The target is XisI protein, from bacteria. Residue numbers run sequentially along each chain as shown.

Target sequence: MDKLLKYKTLVKEVLASYARQGAVEPDSKEHLETQLLFDDTNLHYQVLRIGWQGIQNTFSVIFHIDIKDGKIWVQRNISDYDIIGDLEAKGIPKEDIVLAFYSPKMRPYTGYAEA

Starting binder, a nanobody: QVQLQESGGGLVMTGGSLRLSCAVSGRISSILVVAWFRQAPGKEREFVSGMYVARDTTYSADSVKDRFTISRDKTKNTVYLQMNSLKPEDTAVYYCAALPVHRYSLSDNPESYIYWGQGTQVTVSS

A model of the two together, with the target as the first chain:
Amino acid sequence: MDKLLKYKTLVKEVLASYARQGAVEPDSKEHLETQLLFDDTNLHYQVLRIGWQGIQNTFSVIFHIDIKDGKIWVQRNISDYDIIGDLEAKGIPKEDIVLAFYSPKMRPYTGYAEA
Amino acid sequence: QVQLQESGGGLVMTGGSLRLSCAVSGRISSILVVAWFRQAPGKEREFVSGMYVARDTTYSADSVKDRFTISRDKTKNTVYLQMNSLKPEDTAVYYCAALPVHRYSLSDNPESYIYWGQGTQVTVSS
Repeated sequence: MDKLLKYKTLVKEVLASYARQGAVEPDSKEHLETQLLFDDTNLHYQVLRIGWQGIQNTFSVIFHIDIKDGKIWVQRNISDYDIIGDLEAKGIPKEDIVLAFYSPKMRPYTGYAEA
Repeated sequence: QVQLQESGGGLVMTGGSLRLSCAVSGRISSILVVAWFRQAPGKEREFVSGMYVARDTTYSADSVKDRFTISRDKTKNTVYLQMNSLKPEDTAVYYCAALPVHRYSLSDNPESYIYWGQGTQVTVSS
């Protein structure tokens, strides 16, 4: 299996697994849904939370991951969920993961790839 | 899934030294920073010293940077705070805390830390 096909598959599995677990959240009066937006052509992968929490409208990108230059670029995680740990558990090495929500100056301190 | 346990607190005279330990267990690979905070009675928690664990890069609050040193023993998964030239103003409960890698966070803001130990008392008498 080539590396790109492997990483596309693993990223989608990790994000889909998160979305399924979110569907069984503890009892809530929220009217929220979790959506997966997977663009296998341009290699952009998102999880969104959309709907209403009481009177407040929600439209939020929870995770955004890109695949570029043979690496997984985690652009956004606004949750407390360790999506990075799930990627590593699938066998993706730290040198192939970029914590892109940190600036290039800060990335050397993370222990993950800089670019 | 990270657990932190502080030890090494106690009573010490002004000018003395103490070394605090923070044993880290669980999913250690998910940690960006291990830091020490302290809280005196009636005060808010304040940052003391922290370490970016990937390369052992350290930083400390200005009030303690010439007296306190943070270090780590990777083989024991333990982070240390060496406190020298202690003053009565250093009296507080000292907390070890961990900042995860999986989302952007400010490393000197206690609200960014989601893993906390139970604290160890340091009392500096005159």

The structures and binding effects described here were computed, not measured, and any of them could be mistaken.

The first design carried two substitutions in CDR3, Arg103 to Gly and Ser105 to Gly. Together they were predicted to be harmless, leaving affinity about level with the starting nanobody. Arg103 had formed a salt bridge with target Asp80 and lain against target Asn77, while the backbone of Ser105 had hydrogen-bonded to target Tyr102. Both glycines lost these contacts. New ones elsewhere may have compensated: binder Val101 reached target Leu99 and Tyr102, and binder His102 hydrogen-bonded to target Asp82. The starting nanobody remained the incumbent.

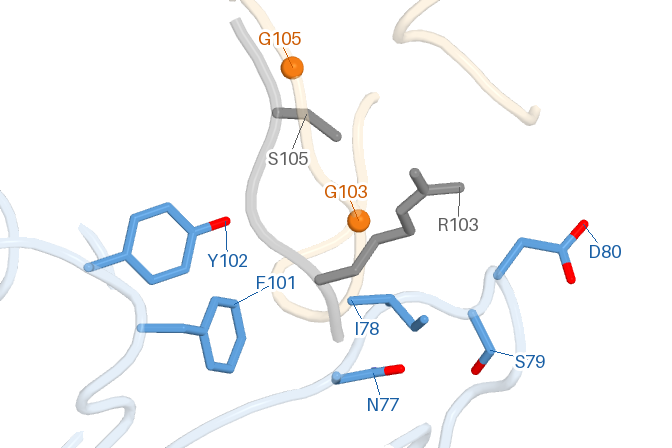
Arg103 to Gly and Ser105 to Gly near target Asn77, Asp80 and Tyr102, with old side chains in gray, new ones in orange and target residues in blue. Here and below, any dashes link polar atoms that lie close in one sampled model; the text counts only contacts that most of the models share.

Next came Leu32 to Phe in CDR1 with His102 to Tyr in CDR3. This design was predicted to bind better than the incumbent. Leu32 had rested against target Tyr102 and Thr110; Phe32 kept both and added target Tyr109. Binder Tyr102 kept histidine's hydrogen bonds to target Asn77 and Asp80 and its contacts with Asp80, Tyr81 and Asp82, and it also reached target Ile84. The larger aromatic side chains probably covered more of the surface, though the pair was not separated. Both substitutions were carried forward.

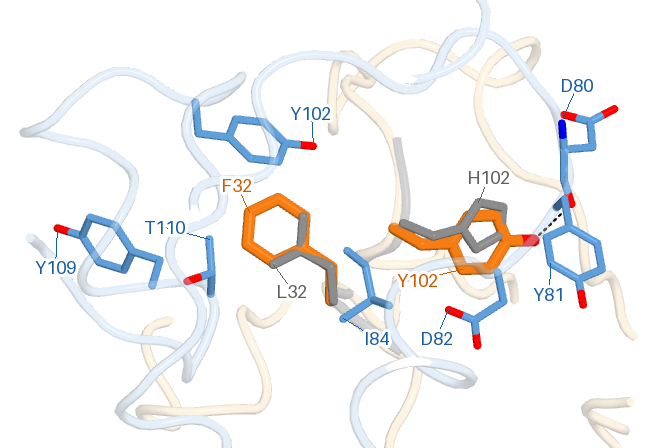
Leu32 to Phe and His102 to Tyr, with target Asp82, Ile84, Tyr109 and Thr110 among the residues drawn.

Val101 to Gln and Arg103 to Leu, both in CDR3, made up the following design, and predicted affinity decreased greatly. In the incumbent, Val101 sat against target Thr110 and Tyr112, while Arg103 paired with target Asp80, touched Asn77 and used its backbone to hydrogen-bond to target Tyr102. The model could not place the variant reliably, so its new contacts are unknown. Leucine cannot replace arginine's charge beside an aspartate, which may be part of the reason. The incumbent stayed.

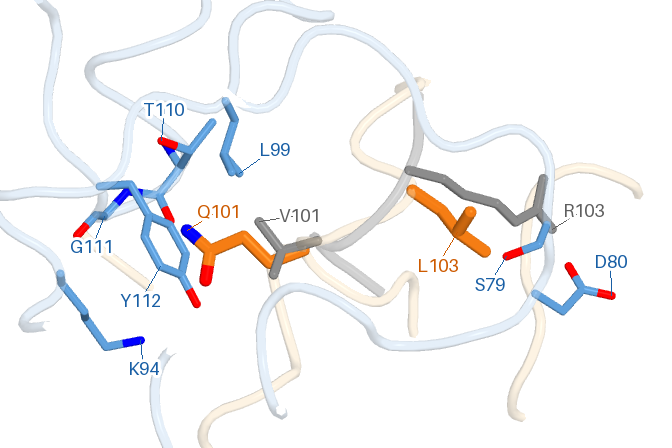
Val101 to Gln and Arg103 to Leu, laid onto the earlier design's pose near target Asp80, Leu99, Thr110 and Tyr112.

With Tyr102 to Lys and Ser105 to Phe in CDR3, the design was expected to reduce affinity sharply. Binder Tyr102 had bridged target Asn77, Asp80, Tyr81, Asp82 and Ile84, and the backbone of Ser105 had bonded to target Tyr102. No dependable placement emerged for the variant. Lysine's positive charge might seem suited to the nearby aspartates, but it lacks the aromatic ring that had lain across this patch, a plausible cost. Neither substitution was kept.

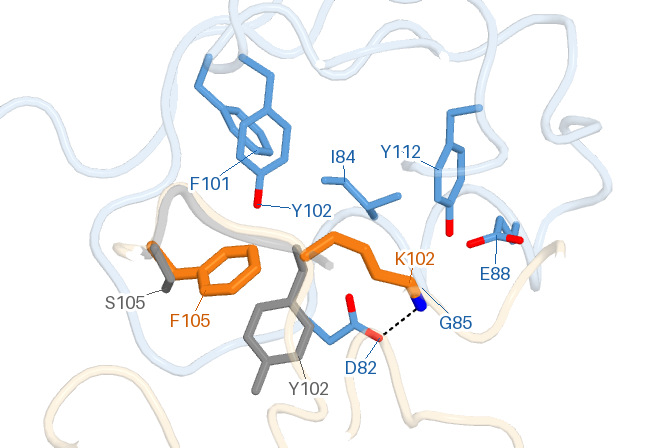
Tyr102 to Lys and Ser105 to Phe, shown with target Asp82, Ile84, Phe101 and Tyr102.

The next design paired Ser29 to Trp in CDR1 with Arg103 to Ser in CDR3, and it was predicted to bind far worse. Ser29 had only grazed target Lys94 and Tyr112, so it had little contact to lose, whereas Arg103 held the salt bridge to target Asp80. Serine is short and uncharged, which may have hurt, but a bulky tryptophan arrived at the same time and the pose was unreliable. The incumbent was unchanged.

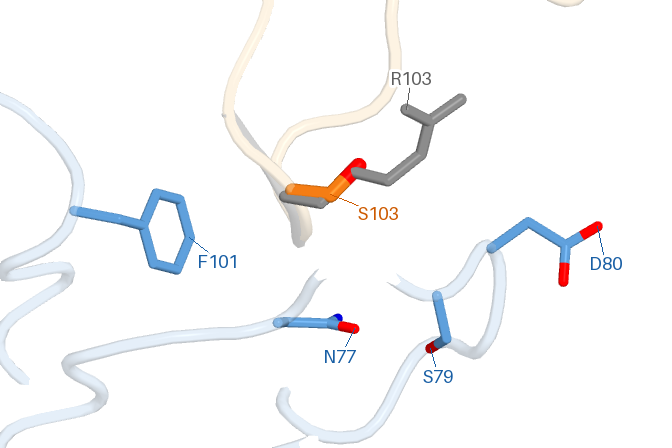
Arg103 to Ser beside target Asn77, Ser79 and Asp80.

Arg55 to Ser in CDR2 was then combined with Tyr102 to Ala in CDR3. The pair was predicted to be very harmful. The side chain of Arg55 had hydrogen-bonded to the backbone of target Pro108, and binder Tyr102 had made its broad contact around target Asp80, Asp82 and Ile84. Alanine has neither ring nor hydroxyl, so much of that contact was probably lost, but the variant's uncertain pose leaves this unconfirmed. The design was set aside.

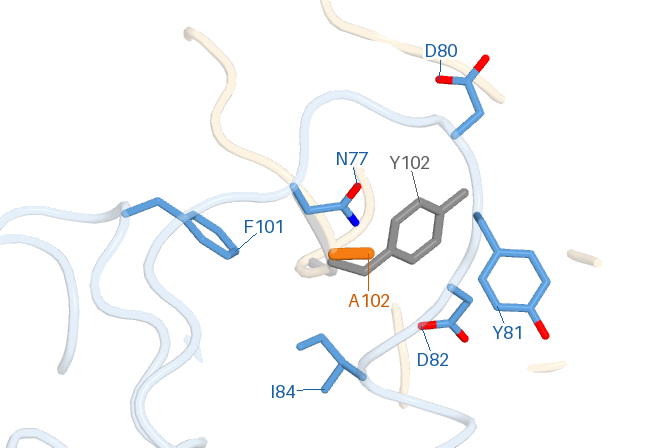
Tyr102 to Ala among target Asn77, Asp80, Tyr81, Asp82 and Ile84.

Tyr52 to Asn in CDR2 and Arg103 to Phe in CDR3 came next, and the design was expected to hurt binding badly. Tyr52 had lain against target Met106 and Tyr109, a greasy and aromatic spot; Arg103 had faced target Asp80. Asparagine is smaller and more polar than tyrosine, and so perhaps a poor match for that spot. Since the model gave no trustworthy placement, the share owed to each substitution is open. The incumbent held.

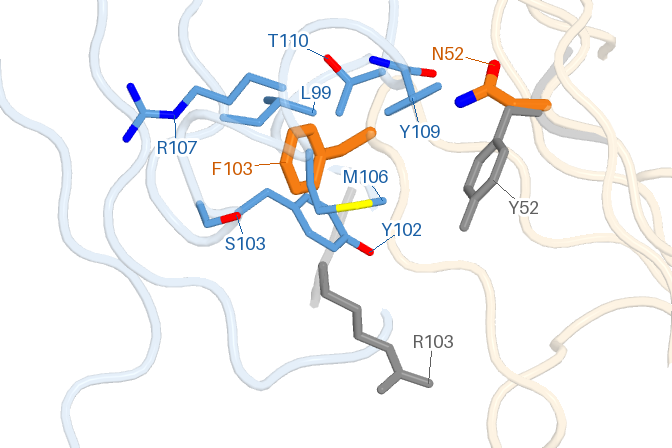
Tyr52 to Asn and Arg103 to Phe, laid onto the earlier design's pose near target Leu99, Met106 and Tyr109.

Another design changed the same two positions differently, with Tyr52 to Glu and Arg103 to Lys. Predicted affinity again decreased by a wide margin. Lysine keeps the positive charge that faced target Asp80, so loss of charge there does not readily explain the result. Glutamate, however, puts a negative charge where an aromatic ring had touched target Met106 and Tyr109, a more likely source of harm. The pose was again too uncertain to check. Nothing was carried forward.

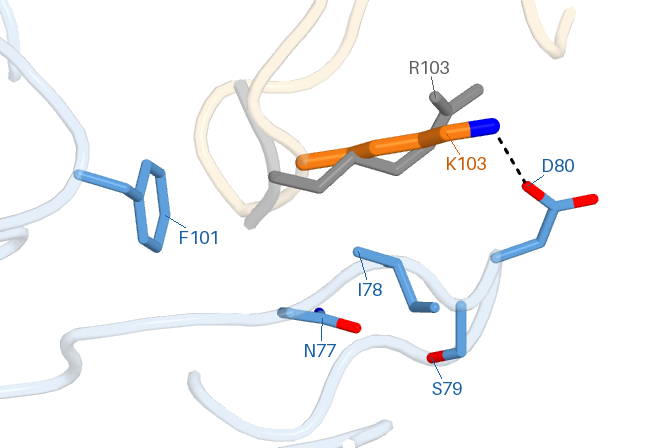
Arg103 to Lys beside target Asn77, Ser79 and Asp80.

Phe32 to Leu in CDR1, which restored the starting residue, was joined by Arg103 to Thr in CDR3. This design was predicted to bind worse than the incumbent. Leu32 kept target Tyr102 and Thr110 but gave up Tyr109. Thr103 hydrogen-bonded to the backbone of target Asn77 and kept the backbone bond to target Tyr102, yet the salt bridge to Asp80 was gone. Less aromatic contact and less charge pairing may both have counted. The incumbent stayed in place.

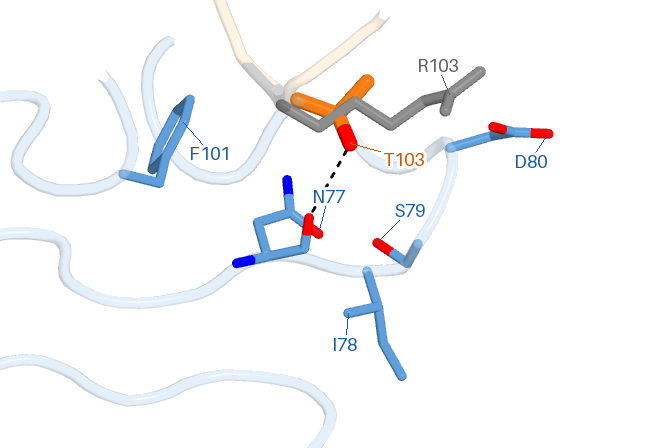
Arg103 to Thr beside target Asn77, Ser79 and Asp80.

The same Phe32 to Leu change was next combined with Tyr104 to Gly in CDR3, and the design was expected to reduce affinity. Target Tyr109 was again lost at position 32. Binder Tyr104 had rested against target Phe101 and Tyr102, whereas glycine, with no side chain, made only slight contact there. Binder Tyr102 also lost target Ile84, and Arg103 lost Asn77. The reduced contact fits the prediction, without dividing the blame. Neither substitution was retained.

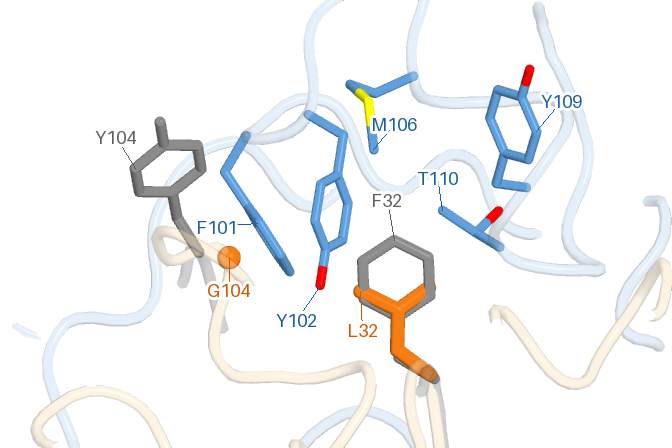
Phe32 to Leu and Tyr104 to Gly near target Phe101, Tyr102, Tyr109 and Thr110.

Arg27 to Lys in CDR1 and Tyr52 to Thr in CDR2 formed the following design, predicted to be strongly harmful. In this incumbent Arg27 had only light contact with target Asp82, and lysine preserves its charge. Threonine, by contrast, has no ring to set against target Met106 and Tyr109, which makes it the likelier culprit. With no reliable pose, that remains a guess. The incumbent was kept.

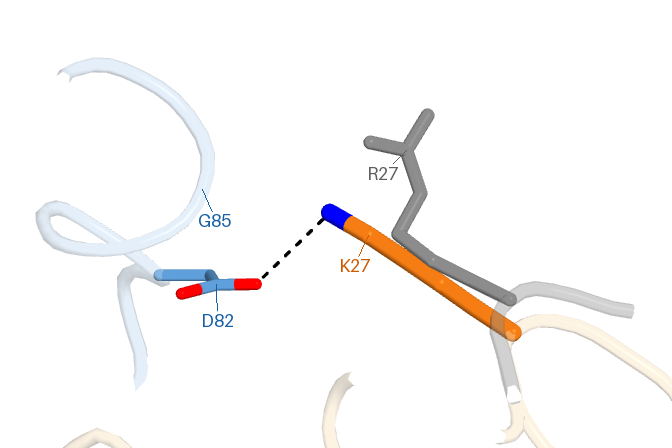
Arg27 to Lys beside target Asp82 and Gly85.

Two neighbors in CDR3 changed next, Tyr104 to Pro and Ser105 to Gly, and the design was expected to enhance affinity. Pro104 kept contact with target Phe101 but not with target Tyr102, while Gly105 kept the backbone hydrogen bond to target Tyr102. The side chain of binder Tyr102 lost its bond to the backbone of target Asp80. The contacts therefore do not explain the gain; proline's stiffness may have steadied the loop. Both substitutions joined the incumbent.

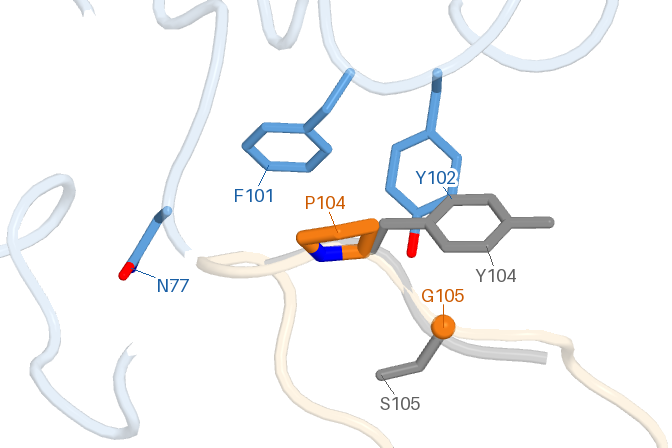
Tyr104 to Pro and Ser105 to Gly, shown with target Asn77, Phe101 and Tyr102.

Ile31 to Thr in CDR1 and Pro104 to Gly in CDR3 were then introduced together. The result was predicted to bind much worse. Ile31 had no steady contact with the target, while Pro104 had touched target Phe101. Glycine removes that side chain and makes the loop more flexible, a possible reason for the loss, but the variant could not be placed with confidence. Pro104 stayed in the incumbent.

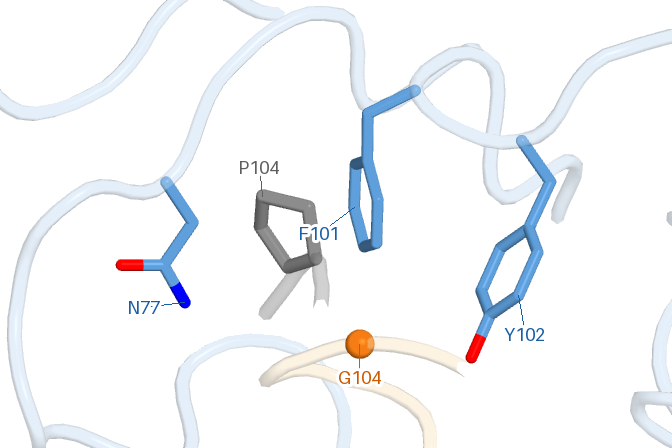
Pro104 to Gly near target Asn77, Phe101 and Tyr102.

The next design combined Arg55 to Val in CDR2 with Ile114 to Leu in CDR3, and it was predicted to be helpful. Arg55 had lain along target Pro108 and Tyr109; Val55 kept only Tyr109. Leu114 settled against target Asp80, which Ile114 had scarcely met. Arg103 lost its backbone bond to target Tyr102. A nonpolar valine may suit the ring of Tyr109 better than a charged side chain, but Leu114 could equally have supplied the gain. Both were carried forward.

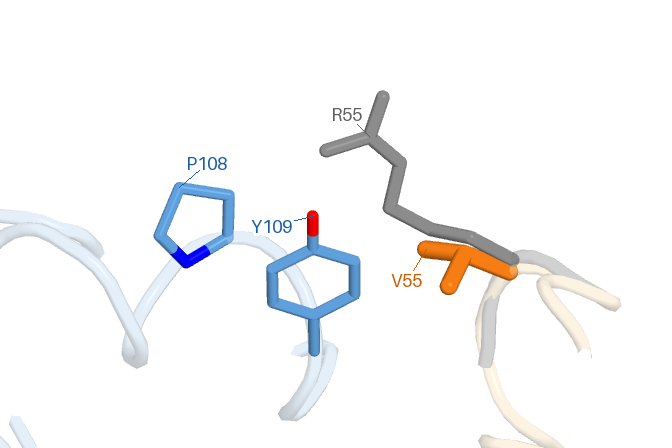
Arg55 to Val beside target Pro108 and Tyr109.

Tyr102 to His, a return to the starting residue, accompanied Pro104 to Ala in CDR3. Together they were expected to hurt affinity greatly. Yet His102 still met target Tyr81, Asp82 and Ile84 and hydrogen-bonded to Asn77, Asp80 and Asp82, while Ala104 still touched target Phe101. The listed contacts do not account for so large a drop. The incumbent was not replaced.

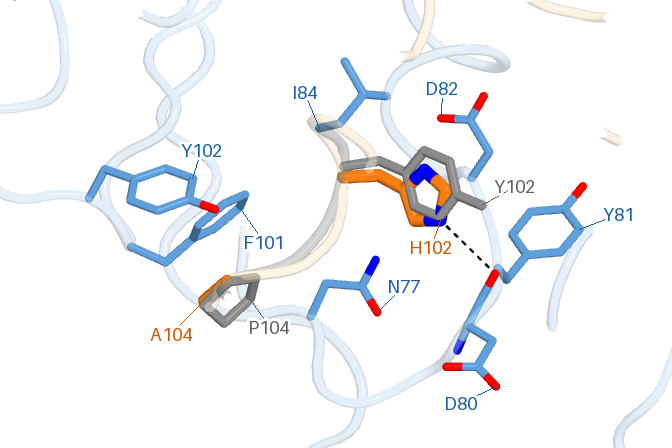
Tyr102 to His and Pro104 to Ala, with target Asp80, Asp82, Ile84 and Phe101 among the residues drawn.

In the following design, Tyr52 to Phe in CDR2 came with Arg103 to Gln in CDR3, and predicted affinity decreased markedly. Phe52 still lay against target Met106 and Tyr109, having lost only tyrosine's hydroxyl. Gln103 hydrogen-bonded to target Asp80 but, being neutral, could not form a salt bridge, and it no longer touched Asn77. The missing charge may have mattered, though the contacts alone make the size of the loss surprising. The incumbent remained.

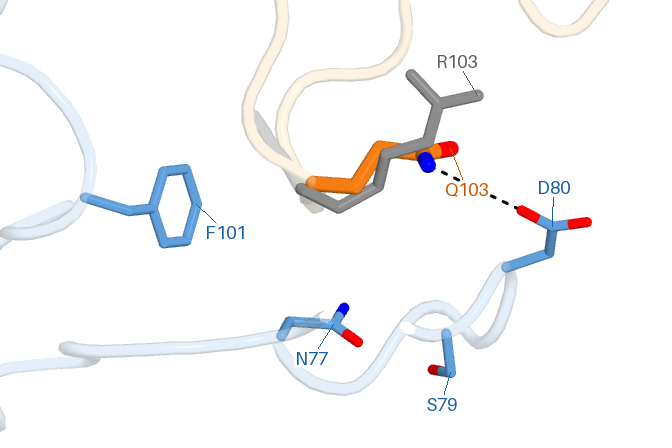
Arg103 to Gln beside target Asn77, Ser79 and Asp80.

Val55 to Asn in CDR2 and Gly105 to Ser in CDR3 were tried next, and the design was predicted to be much worse. Asn55 had only faint contact with target Pro108 and Tyr109, and Ser105 lost the backbone bond to target Tyr102. Other contacts appeared, including one from binder Val101 to target Thr110, without rescuing the prediction. A polar asparagine is probably less at home against Tyr109 than valine. Both earlier residues were kept.

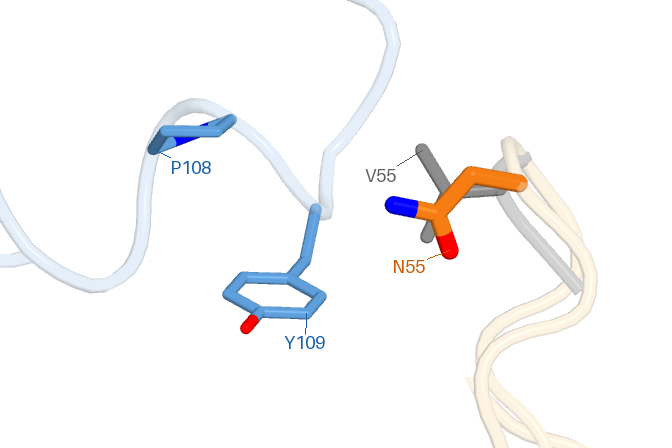
Val55 to Asn beside target Pro108 and Tyr109.

Phe32 to Trp in CDR1 and Tyr102 to Asp in CDR3 were combined in the next design, which was expected to reduce affinity severely. Phe32 had touched target Tyr102, Tyr109 and Thr110, and binder Tyr102 had spanned the patch from Asn77 to Ile84. An aspartate there would sit near target Asp80 and Asp82, where like charges should repel. The pose was unreliable, so the effect of Trp32 cannot be judged. The incumbent stood.

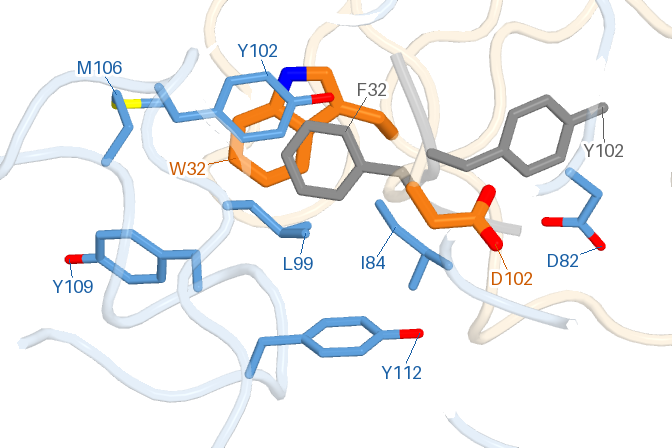
Phe32 to Trp and Tyr102 to Asp, with target Asp82, Ile84, Tyr102 and Tyr109 among the residues drawn.

The overall best was therefore the design carrying Phe32, Val55, Tyr102, Pro104, Gly105 and Leu114, predicted to bind far better than the starting nanobody.

Final binder sequence: QVQLQESGGGLVMTGGSLRLSCAVSGRISSIFVVAWFRQAPGKEREFVSGMYVAVDTTYSADSVKDRFTISRDKTKNTVYLQMNSLKPEDTAVYYCAALPVYRPGLSDNPESYLYWGQGTQVTVSS

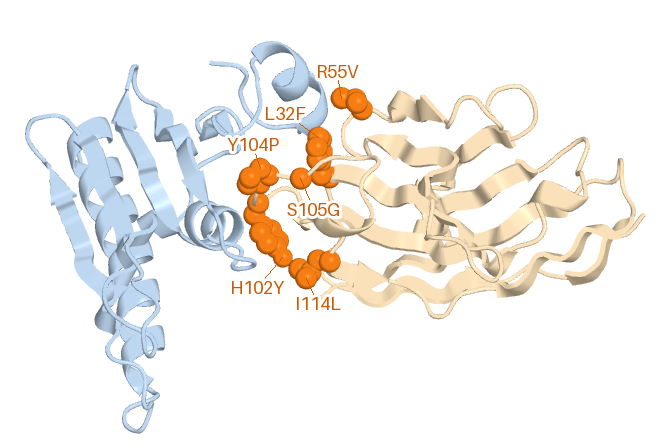
The whole final complex, with the target in pale blue, the binder in pale orange and the side chains that differ from the start as orange spheres.

For this target, the predictions favor an aromatic CDR3 residue at binder position 102, where tyrosine meets Asn77, Asp80, Tyr81, Asp82 and Ile84. Lysine, alanine, aspartate and histidine all appeared in much weaker designs, each with a partner substitution. Around target Tyr109, they favor Tyr52, Phe32 and a small nonpolar residue such as Val55. Every replacement of Tyr52, even phenylalanine, came in a much weaker design, and returning Phe32 to leucine accompanied a loss both times.

Arg103 is best kept opposite target Asp80, with some doubt: its replacements fared worse in the improved designs, but glycine was tolerated in the starting one. Pro104 beside target Phe101, with Gly105 next to it, was favored as a pair, and Leu114 arrived alongside Val55, so their separate worth is unknown. What to avoid, on these predictions, is polar or acidic side chains against Met106 and Tyr109, negative charge near Asp80 and Asp82, and glycine at position 104. Because the substitutions were tested in pairs, testing them singly would be the surest way to sharpen these lessons.